The target was a Sel1 repeat family protein from Bacteroidales.

Target sequence: MTTSDKFHTSPAEEEKRHDGTEENACRLSDYYWERIDPENPSADPELAALLFKWTSAAARCHPDEYTYRLGTLYTCGVGCTKDTDKAVDLFVEAYGNGDWRGAQAVAAMLVDFLDSNPDLPAGERDRVEAEIERWALWAEEMRRQDPL

Starting antibody Fv, with heavy and light chains each numbered sequentially: VH: DVQLQESGPSLVKPSQTLSLTCSVTGDSIDSYAWSWIRKFPGNRLEYMGYVSYDGKTEYNPSLKSRISITRDTSKNQYYLDLNSVTTEDTATYYCANFQLDYWGQGTLVTVSA VL: DIVLTQSPATLSVTPGNSVSLSCRASQSGSLYAHWYQQKSHESPRLLIKATKVLHSGIPSRFSGSGSGTDFTLSINSVETEDFGMYFCQQADGVTLTFGGGTKLEIK

The predicted pose of the binder on its target:
């Protein structure tokens, strides 16, 4: 099955319906997600804004699948102002919803925190490293239980 | 669901090794990292250490010279050995997974001459 | 080493009232606190993970908050089954440390 099988109508037709239903929000989020350039998401700011709009709507209706995606949009500032604190909150929420990628993302953001703070006192650095290991083990434990 | 059960002696003499077994049912021990925790009289909890998926261990520094956590995947069990015990090691011992959302029922071990 | 100080040591409450339990870390640097309940003759039970995430099967009257060195467990409208010990926990190097506990008892 290809990703193109997700849509039977054009995005313009979906947006023209303008009903804002949760089903449409998820379809539109997926459509724009597949088309954003991950290496240069700012190249098409209108596409980025639509992706953020519909991912935000999708996350309200289907938090178990779209909360992680919304976190990645905040991480990179796609269609929004970059906000790493909000992104971390969303990744923790995604973890709480059963999404192992949320736990993996928290661990990754803590690594980035250590890399950005080379002068962190050794005791504090050790505690953050312990949190990284806990989040990574949580992610791996959840992933091994996922029948994917 | 995963279930854990501690087994071993309830009485150990000072200077001996305390040896406990945690039997895991409902899943393979390769699916989790596994911990030992103890509760002293007076309700103080102490995390003792864990063994990870690949057999790597991490121990509470206060116990590092005396503790060993091992596992036997063929029996679906993991183990606690605590050497050179004293009366201060009297506690209820719990096995649990790393996330601490699955716990055994606990076993009281008394260290007394 | 990190020391977690829980207060009060004992909290007497009439069922139906709301309470907050405090956990204070001696040092900053650990980002999250976790909360456990232990009733008499039972094993500890995970309530809250990562400061604010309610564990599966835990009633919504429980909530967690906090940052830095100060963390709080809140119970809205305490029920009779809520009485028992409550422990906070943080990472401490490669292992974990627990607070001394708060006993929640009927007033």

All structures and changes in binding reported here were computed, not measured.

## Round 1: light 92

Tryptophan went in place of light Asp92, a CDR-L3 residue with no steady target contact. The prediction was that, should the binder carry this mutation, its affinity would rise greatly. Trp92 lay against the target's Arg127, and its backbone hydrogen-bonded to Glu131. The broad indole ring probably suited arginine's long side chain and flat, charged tip. This design became the template, the base for further mutations.

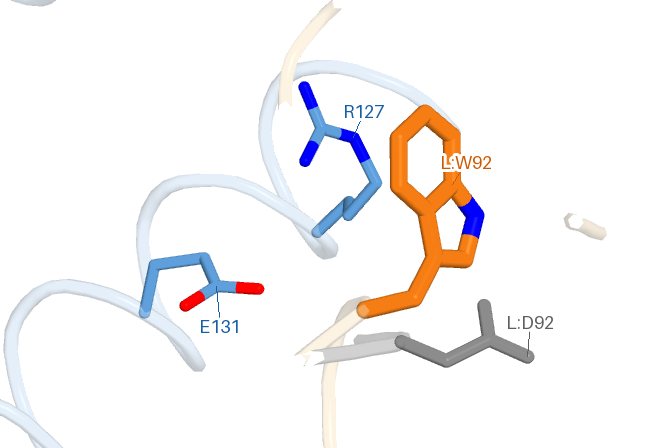
Tryptophan (orange) in place of light Asp92 (gray, overlaid on the new pose), with target Arg127 and Glu131 (blue). Each close-up shows one of several predicted models, with close polar atoms joined by dashes; the description keeps to bonds found in a majority of the models.

## Round 2: heavy 32, light 93

Change: asparagine in place of heavy Tyr32, which rested on target Glu141 and Gln145, and tryptophan in place of light Gly93, whose backbone hydrogen-bonded to Glu131 and Arg134. Predicted hold on the target: far looser. No reliable pose emerged, so contacts could not explain the loss, and the template stayed.

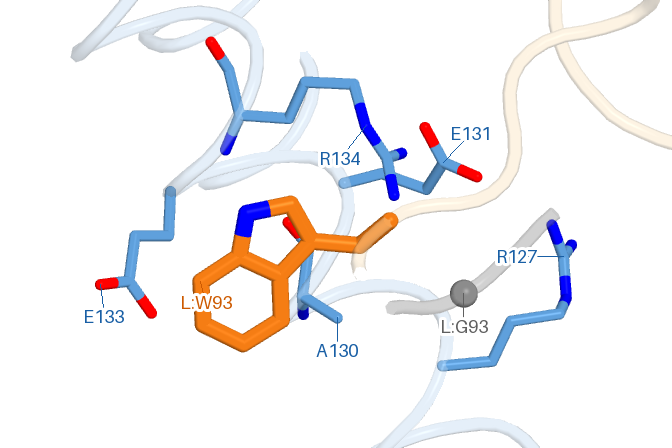
Tryptophan in place of light Gly93, overlaid on the earlier pose, with target Arg127, Glu131 and Arg134.

## Round 3: heavy 33 and 53

Methionine went in place of heavy Ala33, whose backbone bonded to target Glu141, and phenylalanine in place of heavy Tyr53, which touched Leu137, Glu140 and Arg144. Together the mutations boosted predicted affinity. Met33 kept the backbone bond and reached the target's Leu137, while Phe53 sat against Glu140, Glu141 and Arg144. Covering the leucine with a flexible, nonpolar side chain may have helped, though this round could not separate the mutations. Both entered the template.

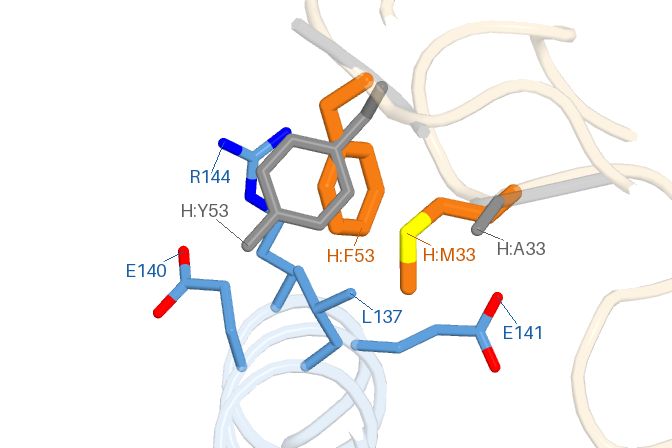
Methionine in place of heavy Ala33 and phenylalanine in place of heavy Tyr53, with target Leu137, Glu140, Glu141 and Arg144.

## Round 4: heavy 98, light 32, 55 and 94

Methionine went in place of both heavy Phe98, which touched target Leu137 and Trp138, and light Tyr32, which touched Trp135 and Trp138. Glutamine went in place of light His55, which had no steady contact, and phenylalanine in place of light Val94, whose backbone bonded to Arg134. From what the model said, the set likely enhanced binding.

Both methionines kept their predecessors' partners, with heavy Met98 adding target Arg134 and light Met32 adding Val92 and Tyr95. Light Phe94 covered Ala130, Glu133 and Arg134, while light Gln55 only grazed Gly96. Broader nonpolar packing along the target's helices was a plausible cause, though no single mutation could be credited. All four joined the template.

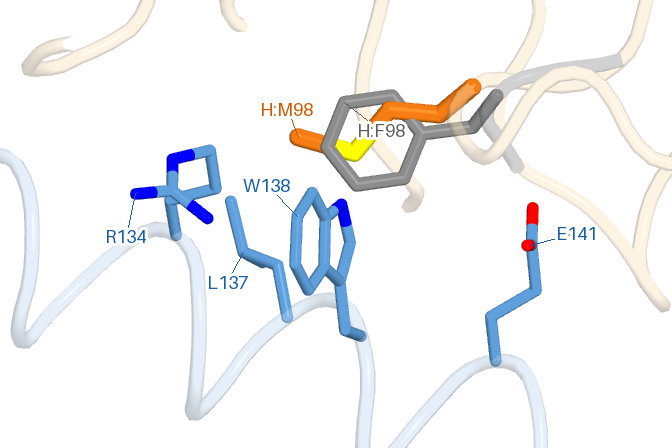
Methionine in place of heavy Phe98, with target Arg134, Leu137, Trp138 and Glu141.

## Round 5: heavy 99

Methionine went in place of heavy Gln99 in CDR-H3, which lay against target Tyr95 and Trp138 and hydrogen-bonded to Tyr95, Glu141 and the Trp138 backbone. Should the binder carry it, affinity was expected to hold steady. Met99 packed against Tyr95, Trp138, Glu141 and Met142, perhaps repaying the lost hydrogen bonds with nonpolar contact. The template kept glutamine.

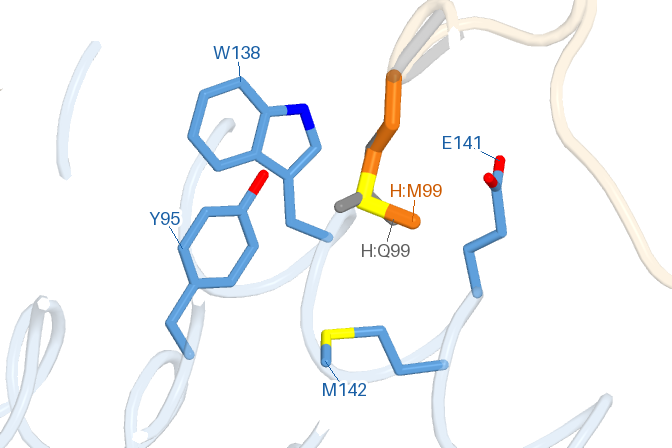
Methionine in place of heavy Gln99, with target Tyr95, Trp138, Glu141 and Met142.

## Round 6: light 52

Change: arginine in place of light Lys52, which formed a salt bridge with target Glu93. Predicted hold: neither tighter nor looser. Arg52 only brushed Glu93, suggesting that the bridge had contributed little. Lysine stayed.

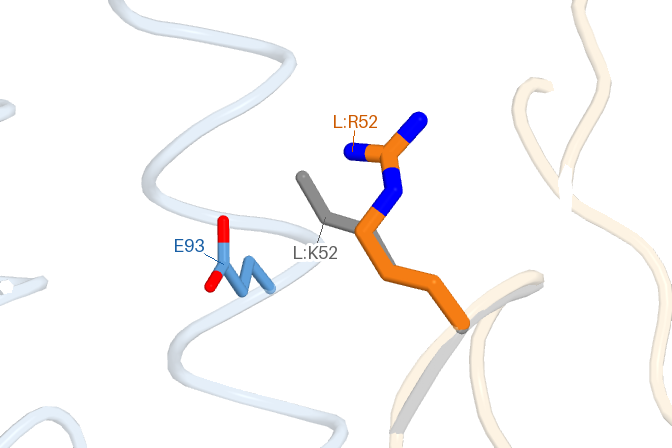
Arginine in place of light Lys52, with target Glu93.

## Round 7: heavy 32

Arginine went in place of heavy Tyr32, the CDR-H1 residue resting on target Glu141 and Gln145. The mutation spared predicted affinity. Arg32 covered the same residues and hydrogen-bonded to Gln145, but heavy Asn97 lost its bond to Glu141, so gains and losses may have cancelled. The template was unchanged.

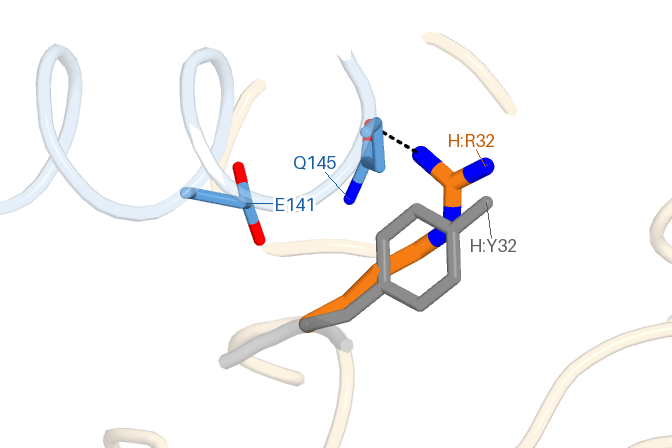
Arginine in place of heavy Tyr32, with target Glu141 and Gln145.

## Round 8: heavy 33 and 53, light 50 and 53

Phenylalanine went in place of heavy Met33, which touched target Leu137, and histidine in place of heavy Phe53, which touched Glu140, Glu141 and Arg144. Histidine also went in place of light Ala50, against target Val92, and leucine in place of light Val53, against Gly96 and Asn97. According to the model, the combination likely diminished binding severely. No dependable pose was found. Larger side chains may have crowded close-fitting sites, but the cause remained unresolved, and none of the mutations was kept.

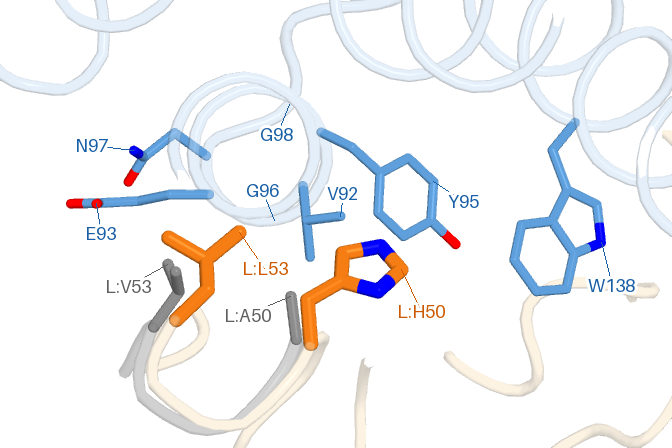
Histidine in place of light Ala50 and leucine in place of light Val53, overlaid on the earlier pose, with target Val92, Gly96 and Asn97.

## Round 9: heavy 99, light 53, 91 and 92

Arginine went in place of heavy Gln99, the hydrogen-bond partner of target Tyr95 and Glu141, and leucine in place of light Val53, beside Gly96 and Asn97. Phenylalanine went in place of light Ala91, against Arg134 and Trp138, and tyrosine in place of light Trp92, against Arg127. Should the binder carry all four, its affinity was predicted to fall.

Arg99 formed a salt bridge with target Glu141, Leu53 touched Glu93 and Gly96, and both new rings kept their predecessors' partners. However, heavy Tyr50 and Met98 lost contact with Leu137, and heavy Asn97 lost its bond to Glu141. Added bulk may have unsettled the fit by more than the salt bridge repaid. The template stayed.

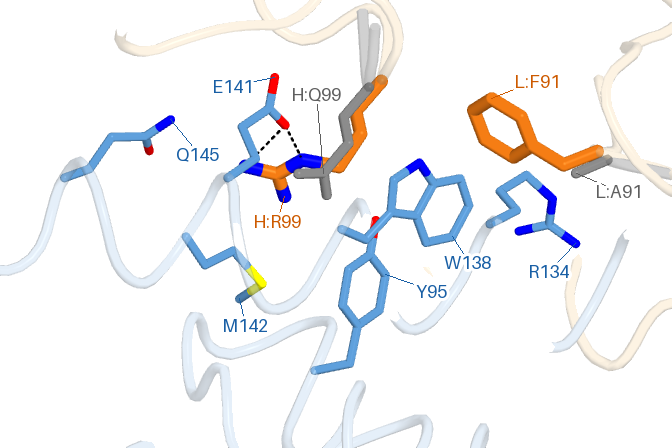
Arginine in place of heavy Gln99 and phenylalanine in place of light Ala91, with target Tyr95, Arg134, Trp138 and Glu141.

## Round 10: heavy 30

Change: glutamate in place of heavy Asp30, whose backbone hydrogen-bonded to target Arg144. Modelled hold: about the same. Glu30 kept that bond, which presumably depended little on side-chain length. Aspartate was retained.

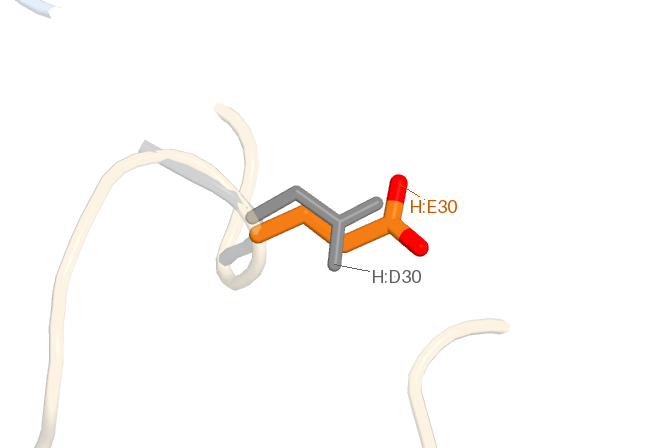
Glutamate in place of heavy Asp30, with no target residue close enough to draw.

## Round 11: light 92 and 94

Aspartate went in place of light Trp92, against target Arg127, and valine in place of light Phe94, against Ala130, Glu133 and Arg134, restoring the starting residues. The pair compromised predicted affinity. Asp92 made a salt bridge with Arg127, but Val94 scarcely reached the target, and light Gly93 lost its backbone bond to Glu131. Charge pairing apparently could not replace the surface covered by the rings. The template kept both aromatics.

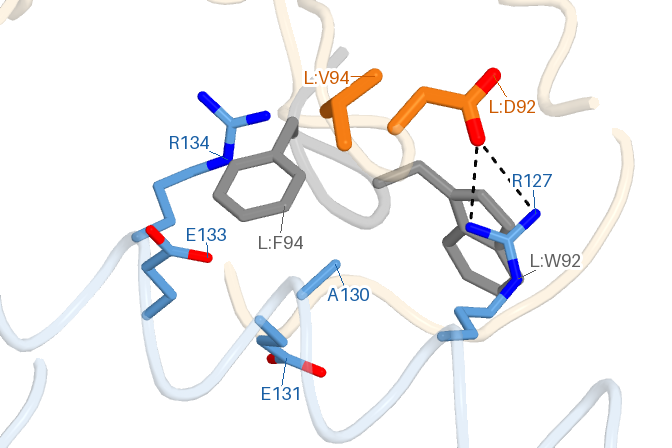
Aspartate in place of light Trp92 and valine in place of light Phe94, with target Arg127, Ala130, Glu133 and Arg134.

## Round 12: heavy 53

Tyrosine went back in place of heavy Phe53, which lay on target Glu140, Glu141 and Arg144. From what the model said, this likely had no effect on binding. Tyr53 still touched Glu140 and Arg144. The hydroxyl seemed unimportant, pointing to heavy Met33 as the likelier source of the gain in round 3. Phenylalanine stayed.

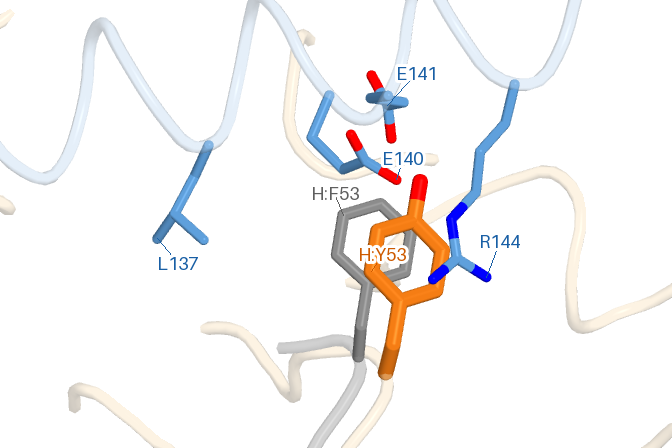
Tyrosine in place of heavy Phe53, with target Leu137, Glu140, Glu141 and Arg144.

## Round 13: heavy 32, light 93, 94 and 96

Phenylalanine went in place of heavy Tyr32, against target Glu141 and Gln145, and proline in place of light Gly93, backbone-bonded to Glu131 and Arg134. Isoleucine went in place of light Phe94, against Ala130, Glu133 and Arg134, and lysine in place of light Leu96, which grazed Trp138. Should the binder carry these, its affinity was expected to fall sharply.

The model gave no trustworthy pose. Proline lacks a backbone hydrogen-bond donor and could have distorted CDR-L3, while lysine may have put a charge in nonpolar surroundings, but neither idea was tested alone. The template stayed.

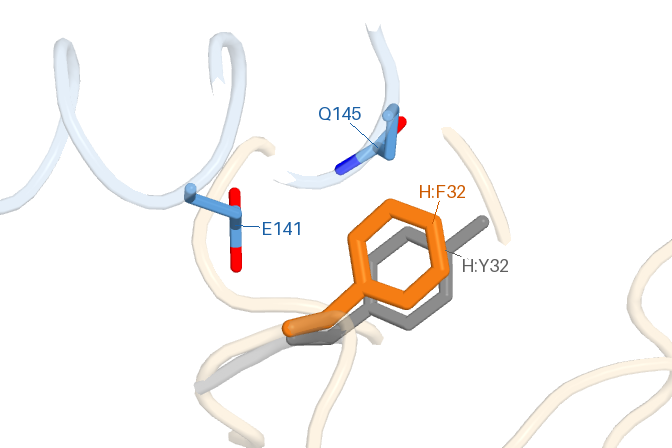
Phenylalanine in place of heavy Tyr32, overlaid on the earlier pose, with target Glu141 and Gln145.

## Round 14: heavy 32

Change: phenylalanine alone in place of heavy Tyr32, against target Glu141 and Gln145. Predicted hold: essentially unchanged. Phe32 kept both contacts, so the hydroxyl looked dispensable, and the loss in round 13 probably involved the light-chain mutations. Tyrosine was retained.

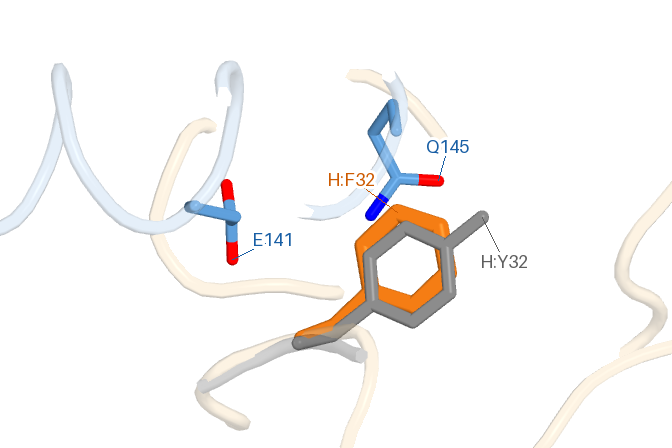
Phenylalanine in place of heavy Tyr32, with target Glu141 and Gln145.

## Round 15: heavy 31

Leucine went in place of heavy Ser31, which only skimmed target Glu141, Arg144 and Gln145. The mutation left computed affinity about where it was. Leu31 rested against Arg144, a contact perhaps too exposed to add much. Serine stayed.

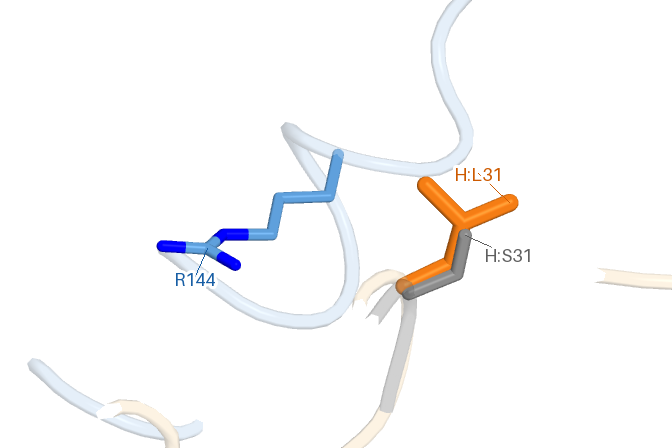
Leucine in place of heavy Ser31, with target Arg144.

## Round 16: light 93

Lysine went in place of light Gly93, whose backbone bonded to target Glu131 and Arg134. By the model's account, binding was likely unaffected. Lys93 preserved those bonds and touched Arg127 and Ala130. The position evidently had room for a flexible side chain, so the backbone bonds may have mattered more than glycine itself. The template was unchanged.

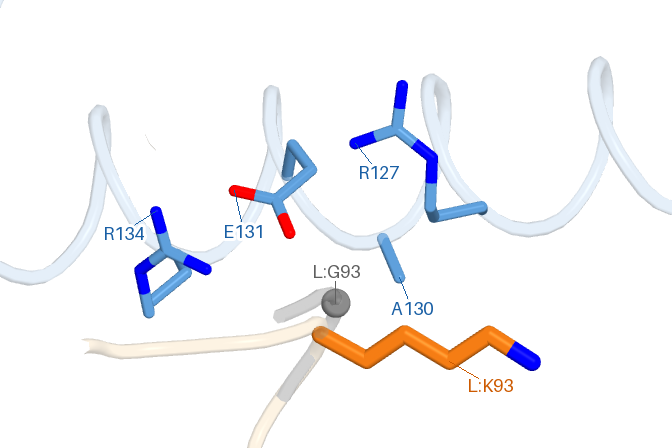
Lysine in place of light Gly93, with target Arg127, Ala130, Glu131 and Arg134.

## What the predictions favored

The best design was the template from round 4, predicted to bind far better than the start. It carried heavy Met33, Phe53 and Met98, and light Met32, Gln55, Trp92 and Phe94.

Final sequence: VH: DVQLQESGPSLVKPSQTLSLTCSVTGDSIDSYMWSWIRKFPGNRLEYMGYVSFDGKTEYNPSLKSRISITRDTSKNQYYLDLNSVTTEDTATYYCANMQLDYWGQGTLVTVSA VL: DIVLTQSPATLSVTPGNSVSLSCRASQSGSLMAHWYQQKSHESPRLLIKATKVLQSGIPSRFSGSGSGTDFTLSINSVETEDFGMYFCQQAWGFTLTFGGGTKLEIK

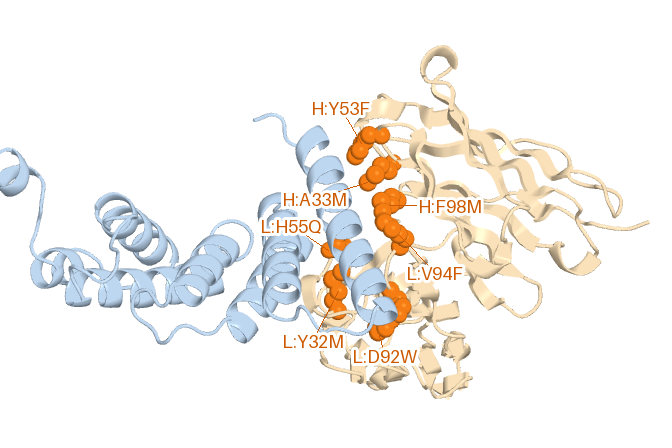
The final complex, with the target pale blue, the binder pale orange and side chains that differ from the start as orange spheres.

The predictions favored broad packing along the target's helices. The clearest gain came from tryptophan at light 92, against target Arg127, and the best design paired it with phenylalanine at light 94, over Ala130, Glu133 and Arg134. Methionines at heavy 33, heavy 98 and light 32 suited the nonpolar surface of target Val92, Tyr95, Trp135, Leu137 and Trp138, although they arrived in groups.

Around target Glu141, Arg144 and Gln145 there was more freedom. Heavy 32 accepted tyrosine, phenylalanine or arginine, heavy 53 either tyrosine or phenylalanine, and heavy 99 glutamine or methionine.

The predictions argued against giving up the CDR-L3 rings, and new salt bridges did not rescue the designs that gained them. Tryptophan or proline at light 93 and bulkier residues at light 50, 53 and 91 appeared only in losing combinations, making them suspects rather than established causes. The safer course in these models was to keep those positions compact or flexible and to preserve the backbone bonds from light 93 to target Glu131 and Arg134.